# Mutating a nanobody against a Natrialbaceae response regulator receiver protein

The starting design is a 116-residue nanobody modelled against the helices, strands and loops of a response regulator receiver protein from Natrialbaceae. All structures and binding effects described here are computed, not measured.

Target: MSDPTYVGDILLIEDNPGDVRLTHEMFTEAGMYGTHYVANDGDDAVDFLHRRGDYGDAPRPNLILLDWYFPNTSGRTVLQAIKRDASLQHIPVVVLTGVLSEFHDLQSEQPGADAYVLKPIEPADLRRIVDEFSLGQELV

Starting binder: QVQLVESGGGLVQPGGRLRLSCAASGFTFSVYVMQWYRQSPGTERELVAAIFPFNGKADYGDSVKGRFTISRDNAKTTVYLEMNSLKPEDTATYYCSATRRDEQYWGRGTQVTVSS

In silico complex, binder last:
């Protein structure tokens, strides 16, 4: 029996519109509410996180969900950009992986992701993430 | 102390089956991605199967998909690999591994030999 949970600002870095839609549905199914921001490529995600260009008013997210592979920029590049920046490195990064070979490759990253999820993300995964990173807040 | 102890390896004929077990202790088993790797002499270690925490989703390497099944029992802190339709190319040392965040633990391995 789960009560609604406010989880704050979430950045989803994902280029597949179907996966974006499914992820939003899984948050709703899990009873988790917040503002969802979507970056469709790595350069756009980095601009969001550094508040560049059109993102001057962007919030600092409480959680980053990072699809490991997307066009133009690898997930590796984005993960390292986050983890090597003192102003960003505290934000939990959960890597979404689609296949076993992706998971094998990403395990060698240093620093690594904070957690790993096999796509598609499900309500149980979200509950684990919220609990592990203490993201849940009282409803206001 | 973290321990991963593999068992169930042995000699089997082509087309045969084996079940590997990996008993885990010293960490919170239920939150780790559990994995089986294998390595033959002169090759790189290969990720064979992984099973993710909580909902038990699993994925497999292309060479074993449809023949191997990974499963976990959180109450027994044990991960399994059911291997069916074994081939000579499945001959390897099989290693259990556990991953969370930056942590990765390894077992010592168990030998599987598929030969007539």
């Amino acid at each position: 029996m789960s009560d609604p949970t406010y989880v704050g600002d979430i950045l989803l870095i994902e280029d597949n519109p179907g996966d974006v839609r499914l992820t939003h549905e899984m948050f709703t199914e899990a009873g988790m509410y917040g503002t969802h921001y979507v970056a469709n490529d790595g350069d756009d995600a980095v601009d969001f996180l550094h508040r560049r260009g059109d993102y001057g008013d962007a919030p600092r997210p409480n959680l980053i969900l990072l699809d490991w592979y997307f066009p133009n920029t690898s997930g590796r590049t984005v993960l390292q950009a986050i983890k090597r920046d003192a102003s960003l490195q505290h934000i939990p990064v959960v890597v979404l992986t689609g296949v076993l070979s992706e998971f094998h490759d990403l395990q060698s990253e240093q620093p690594g992701a904070d957690a790993y999820v096999l796509k598609p993300i499900e309500p149980a995964d979200l509950r684990r993430i919220v609990d592990e990173f203490s993201l849940g807040q009282e409803l206001v | 102390q973290v321990q991963l102890v593999e068992s169930g390896g042995g000699l089997v004929q082509p087309g045969g089956r084996l079940r590997l077990s990996c008993a885990a202790s010293g960490f919170t088993f239920s939150v780790y991605v559990m994995q089986w790797y294998r390595q033959s002499p002169g090759t790189e270690r290969e990720l064979v199967a992984a099973i993710f925490p909580f909902n038990g989703k699993a994925d497999y390497g292309d060479s074993v998909k449809g023949r191997f099944t990974i499963s976990r029992d959180n109450a027994k802190t044990t991960v399994y690999l059911e291997m069916n339709s074994l081939k000579p190319e499945d001959t390897a040392t099989y290693y259990c591994s556990a991953t969370r965040r930056d942590e990765q633990y390894w077992g010592r391995g168990t030998q599987v030999t598929v030969s007539s």

Numbering runs sequentially along each chain, not by an antibody scheme. The binder's Val33, Gln35 and Phe52 gather around target Phe103, while its Gln35, Tyr37, Thr99 and Gln104 hydrogen-bond to target Gln107. Binder Lys57 and Arg100 form salt bridges with target Glu122 and Glu132, respectively. Each mutant is made from the best design so far, the incumbent, and compared with it.

## Val33→Pro and Thr99→Ser

Is it correct that this mutant is predicted to outperform the incumbent? No, it falls far short. Both original residues touch target Phe103, and Thr99 also hydrogen-bonds to target Gln107. The mutant has no reliable placement. Proline's backbone constraint or serine's missing methyl could be responsible.

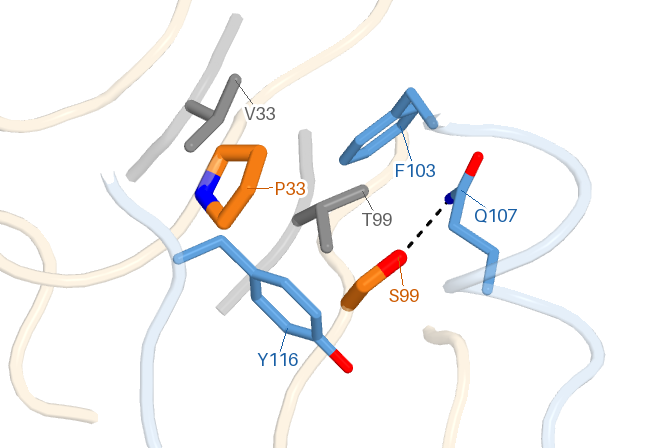
Val33→Pro and Thr99→Ser beside target Phe103, Gln107 and Tyr116, with old side chains gray, new ones orange and target residues blue. Dashes in these pictures mark polar contacts in a single prediction; the text counts only contacts that most of the models share.

## Asp59→Leu

Does Asp59→Leu weaken the predicted interaction? Yes, it does. Aspartate hydrogen-bonds to the backbone of target Leu100, whereas leucine only rests against target Gly98, Val99, Leu100 and Leu118. Binder Arg101 gains contact with target Ala113, but binder Thr99 leaves target Phe103 and binder Asp102 loses its bond to target Gly112. The wider packing apparently cannot repay these losses.

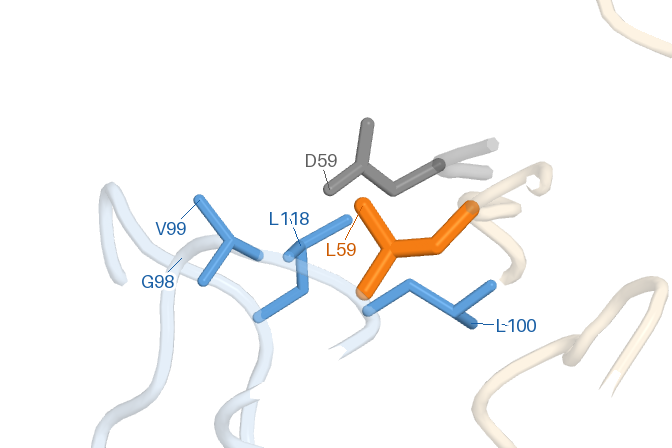
Asp59→Leu beside target Gly98, Val99, Leu100 and Leu118.

## Asp59→Glu and Arg101→Pro

Which way does predicted affinity move with this pair? Sharply downward, and the binding position becomes uncertain. Glutamate lengthens the side chain that bonds to target Leu100. Arg101 lies against target Asp114 and makes a backbone hydrogen bond to target Tyr116, which proline, lacking an amide hydrogen, might disrupt. Either mutation could be at fault.

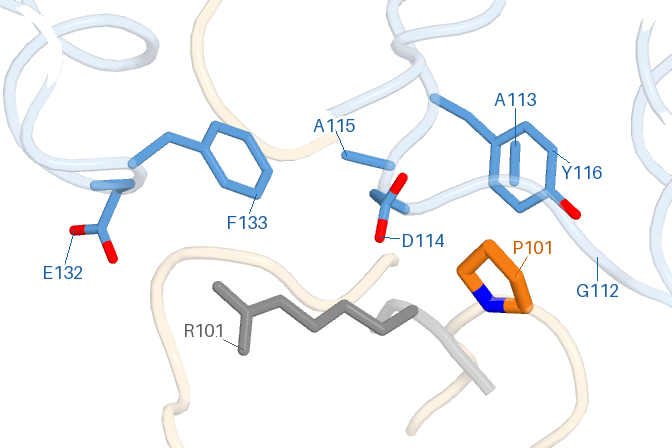
Arg101→Pro near target Asp114, Tyr116 and Glu132.

## Phe52→Tyr

Is the Phe52→Tyr mutant expected to be a poorer binder than the incumbent? Yes, much poorer. Phe52 nestles among target Thr97, Phe103, Tyr116, Val117 and Leu118. One added hydroxyl leaves the complex without a dependable arrangement, suggesting that this largely hydrophobic pocket has no room or partner for it.

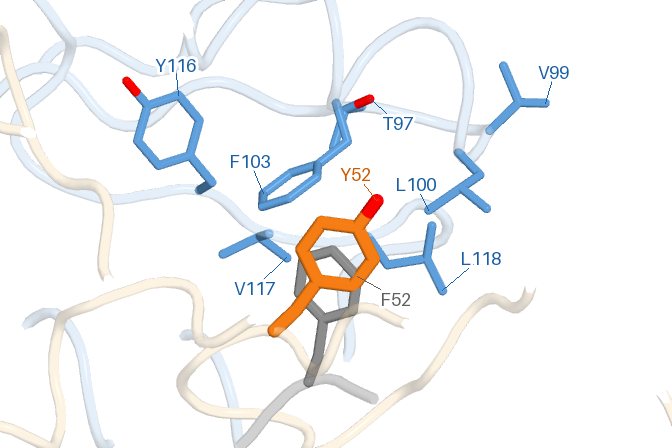
Phe52→Tyr among target Thr97, Phe103, Tyr116 and Leu118.

## Phe52→Ile and Phe54→Val

How do these mutations alter the modelled interaction? It is greatly diminished, with no convincing fit. Phe52 occupies the pocket beside target Phe103, and Phe54 leans on target Arg128. Smaller, branched side chains probably cover less surface than the rings, though the two effects cannot be separated.

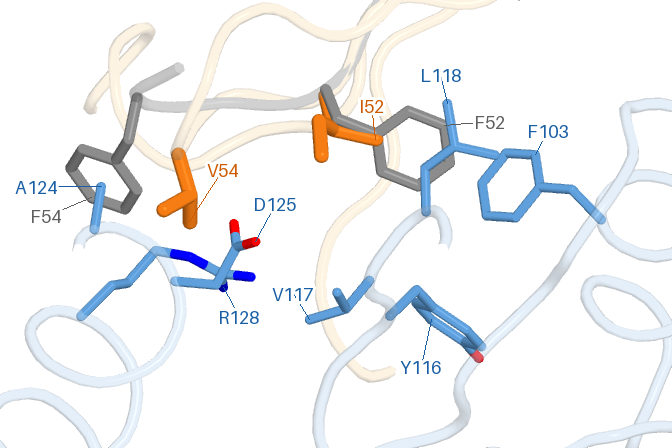
Phe52→Ile and Phe54→Val laid onto the earlier design's pose, near target Phe103, Leu118 and Arg128.

## Thr99→Leu

Is the binder with Thr99→Leu predicted to be weaker or stronger? Far weaker. Threonine touches target Phe103 and hydrogen-bonds to target Gln107. Leucine is bulkier and has no hydroxyl, so crowding or the missing bond may explain why the mutant finds no settled position.

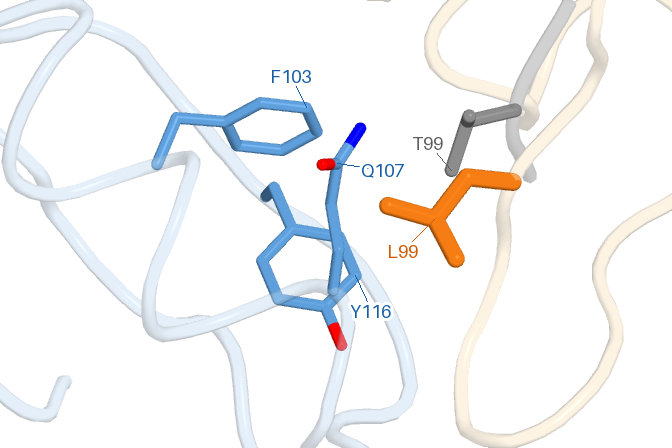
Thr99→Leu beside target Phe103, Gln107 and Tyr116.

## Phe52→Glu and Arg101→Met

Is it correct to expect this mutant to outperform the incumbent? No, it does much worse and cannot be placed with confidence. Glutamate would put a charge in the hydrophobic pocket by target Phe103, while methionine removes the positive charge beside target Asp114. Both are plausible liabilities.

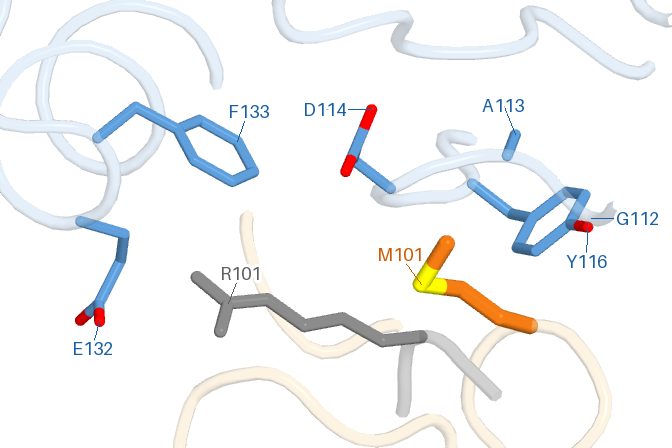
Arg101→Met near target Asp114, Tyr116 and Glu132.

## Arg101→Met

Does Arg101→Met alone weaken the computed interaction? Yes, severely, and again no trustworthy complex emerges. Methionine keeps a long, flexible chain and an ordinary backbone, so the likely loss is arginine's charged tip near target Asp114. Because this mutation suffices, the previous mutant says little about Phe52→Glu.

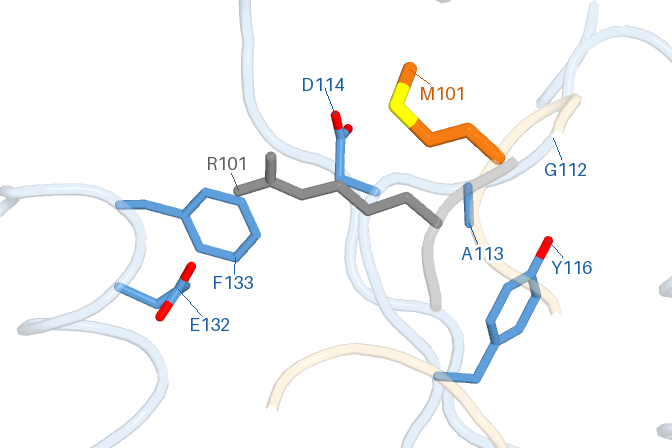
Arg101→Met near target Gly112, Asp114 and Tyr116.

## Lys57→Arg and Arg101→Tyr

Where does predicted affinity go with this pair? Steeply down, leaving the docking unresolved. Lys57 touches target Leu118, bonds to the backbone of target Pro120 and pairs with target Glu122. Arginine keeps that charge in a broader group. Tyrosine at 101 removes the charge near target Asp114, which may be enough by itself, so Lys57→Arg cannot be judged.

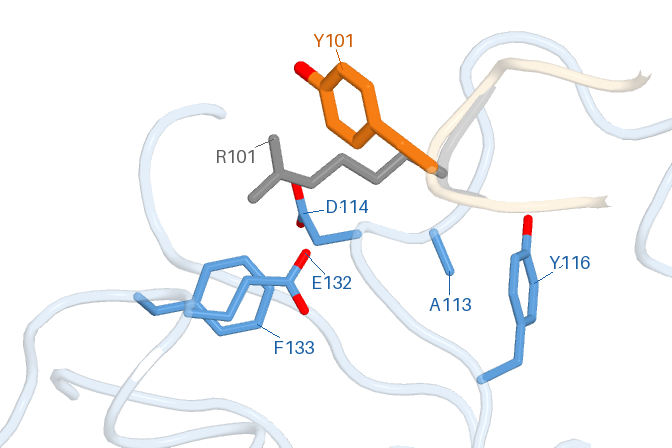
Arg101→Tyr laid onto the earlier design's pose, near target Asp114, Tyr116 and Glu132.

## Phe52→Tyr and Ala58→Thr

Is this mutant a poorer binder in the prediction? Yes, by a wide margin. Ala58 only grazes target Leu118, and Tyr52 again brings a hydroxyl to the pocket by target Phe103. The placement remains unreliable, so threonine does not rescue the tyrosine.

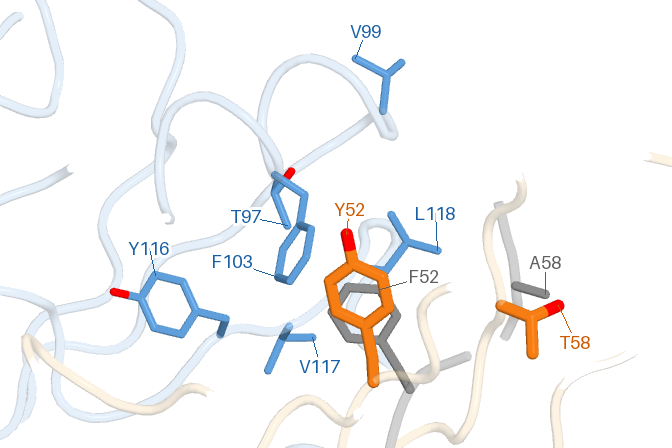
Phe52→Tyr and Ala58→Thr near target Phe103, Tyr116 and Leu118.

## Pro53→Lys and Asn55→Gln

What do these mutations do to the predicted interaction? They greatly diminish it, and no clear binding mode survives. Pro53 just brushes target Arg128, as Asn55 does target Glu122 and Asp125. Such faint contacts do not explain the drop, although repulsion between the new lysine and target Arg128 is one possibility.

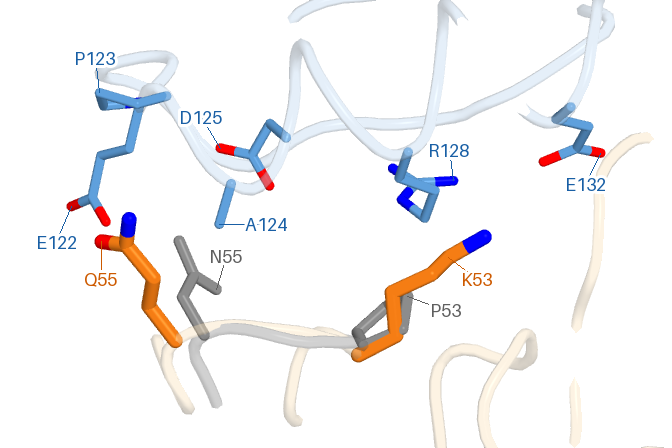
Pro53→Lys and Asn55→Gln laid onto the earlier design's pose, near target Glu122, Asp125 and Arg128.

## Pro53→Tyr

Weaker or stronger, as modelled: the binder with Pro53→Tyr? Stronger, and it becomes the incumbent. Where proline scarcely reaches target Arg128, tyrosine lies against it, a pairing that suits an aromatic ring and may contribute to the gain. Binder Lys57 also switches its salt bridge from target Glu122 to Asp125.

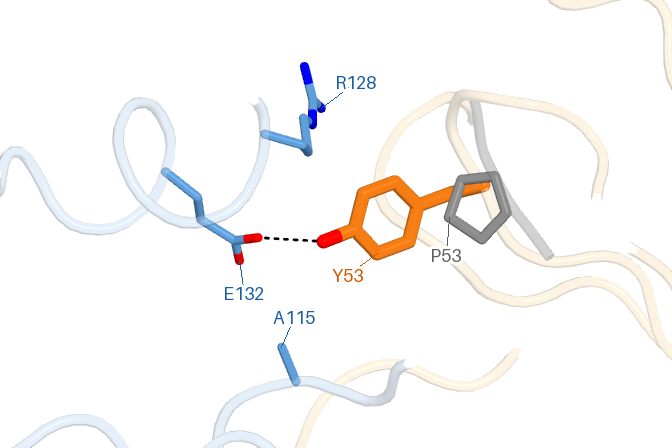
Pro53→Tyr beside target Ala115, Arg128 and Glu132.

## Tyr53→Phe

Is it correct that Tyr53→Phe is predicted to beat the new incumbent? No, it is far worse, so Tyr53 stays. Phenylalanine keeps no lasting contact with the target, including Arg128. Binder Ala50 also loses its packing against target Phe103, and binder Thr99 its packing against target Gln107. The ring alone seems insufficient, and the hydroxyl probably holds it in place.

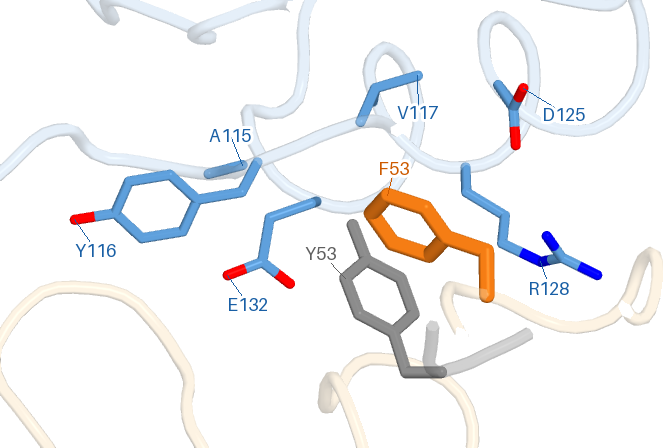
Tyr53→Phe near target Tyr116, Asp125 and Arg128.

## Asp59→Thr and Asp102→Ser

Does this pair weaken the predicted interaction? No, it tightens it greatly, and both mutations join Tyr53 in the incumbent. Like aspartate, Thr59 bonds to the backbone of target Leu100 and touches target Leu100 and Leu118. Ser102 keeps the bond to the backbone of target Gly112 and replaces simple contact with target Gln110 by a hydrogen bond.

Binder Lys57 regains its salt bridge to target Glu122, while binder Tyr37 loses its bond to target His104. Shedding negative charge against an acidic target while keeping hydrogen bonds may help, but neither mutation can be credited alone.

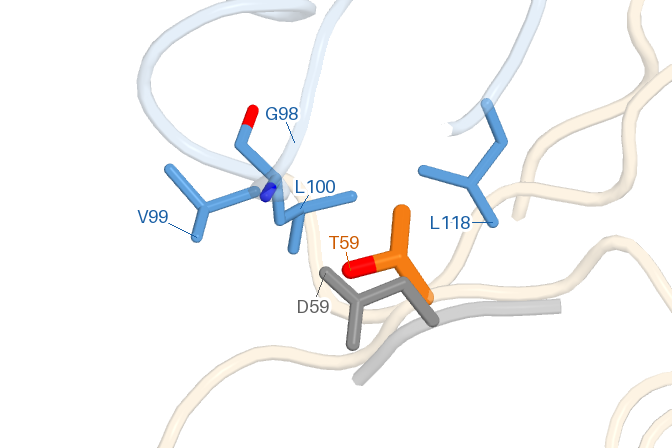
Asp59→Thr beside target Gly98, Val99, Leu100 and Leu118.

## Lys57→Leu and Thr99→Asp

In which direction does computed affinity move with these mutations? Far downward, with no credible docked structure. Lys57 now bridges target Glu122 and Asp125 and bonds to the backbone of target Leu118 and Pro120, none of which a leucine side chain can do. Aspartate introduces a charge where Thr99 bonds to target Gln107. Either change could account for the fall.

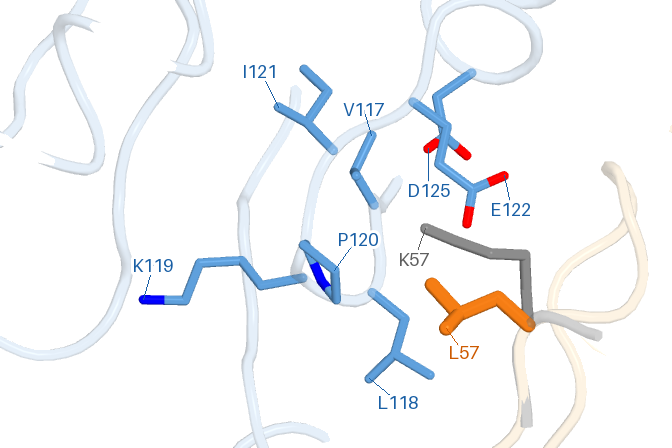
Lys57→Leu laid onto the earlier design's pose, near target Leu118, Pro120, Glu122 and Asp125.

## Val31→Ile and Ala50→Pro

Is this mutant predicted to be a poorer binder than the incumbent? No, it is about equivalent, and the incumbent stays. Ile31 touches target Glu132 as valine does, and Pro50 adds target Leu100 to alanine's contact with target Phe103. Binder Tyr37 recovers its bond to target His104, but binder Thr59 loses its bond to target Leu100. These small changes may cancel.

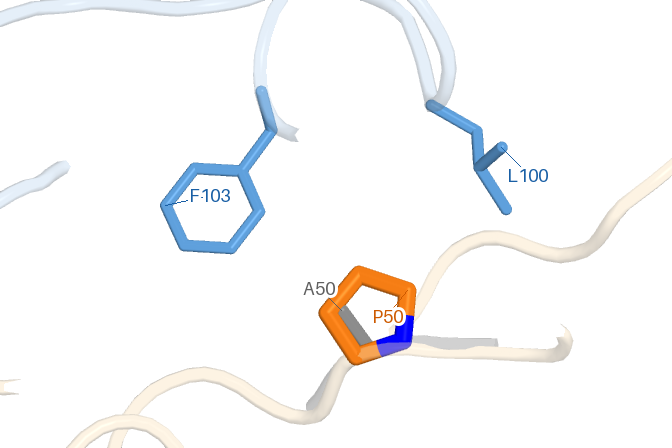
Ala50→Pro beside target Leu100 and Phe103.

## What this target wants from a binder

The best design carries Pro53→Tyr, Asp59→Thr and Asp102→Ser. It has a confidently modelled interface and is predicted to bind far better than the starting design.

Best design: QVQLVESGGGLVQPGGRLRLSCAASGFTFSVYVMQWYRQSPGTERELVAAIFYFNGKATYGDSVKGRFTISRDNAKTTVYLEMNSLKPEDTATYYCSATRRSEQYWGRGTQVTVSS

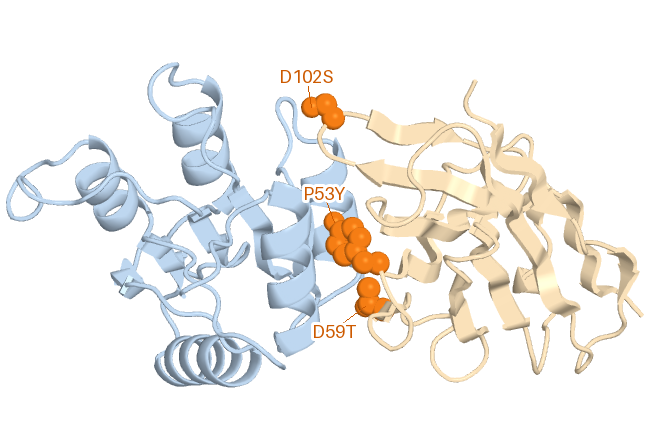
The whole final complex, with the target pale blue, the binder pale orange and side chains that differ from the start as orange spheres.

The predictions favor a hydrophobic center, with binder Phe52 against target Phe103, Tyr116 and Leu118. Beside it they favor Tyr53, which in the best design rests on target Arg128 and hydrogen-bonds to the backbone of target Tyr116, suggesting a role for its hydroxyl.

Around that center they favor small hydrogen-bonding side chains: binder Thr59 at target Leu100, Thr99 at target Gln107, and Ser102 at target Gln110 and Gly112. Positive charges meet the target's acids, with binder Lys57 at Glu122 and Asp125, Arg100 at Glu132, and Arg101 at Asp114. Of these, only Arg101 is tested alone.

Binder positions 31 and 50 tolerate isoleucine and proline together, without gain. The predictions argue against adding a hydroxyl at binder position 52, removing it at 53, placing leucine at 59 or 99, and giving up the positive charge at 101.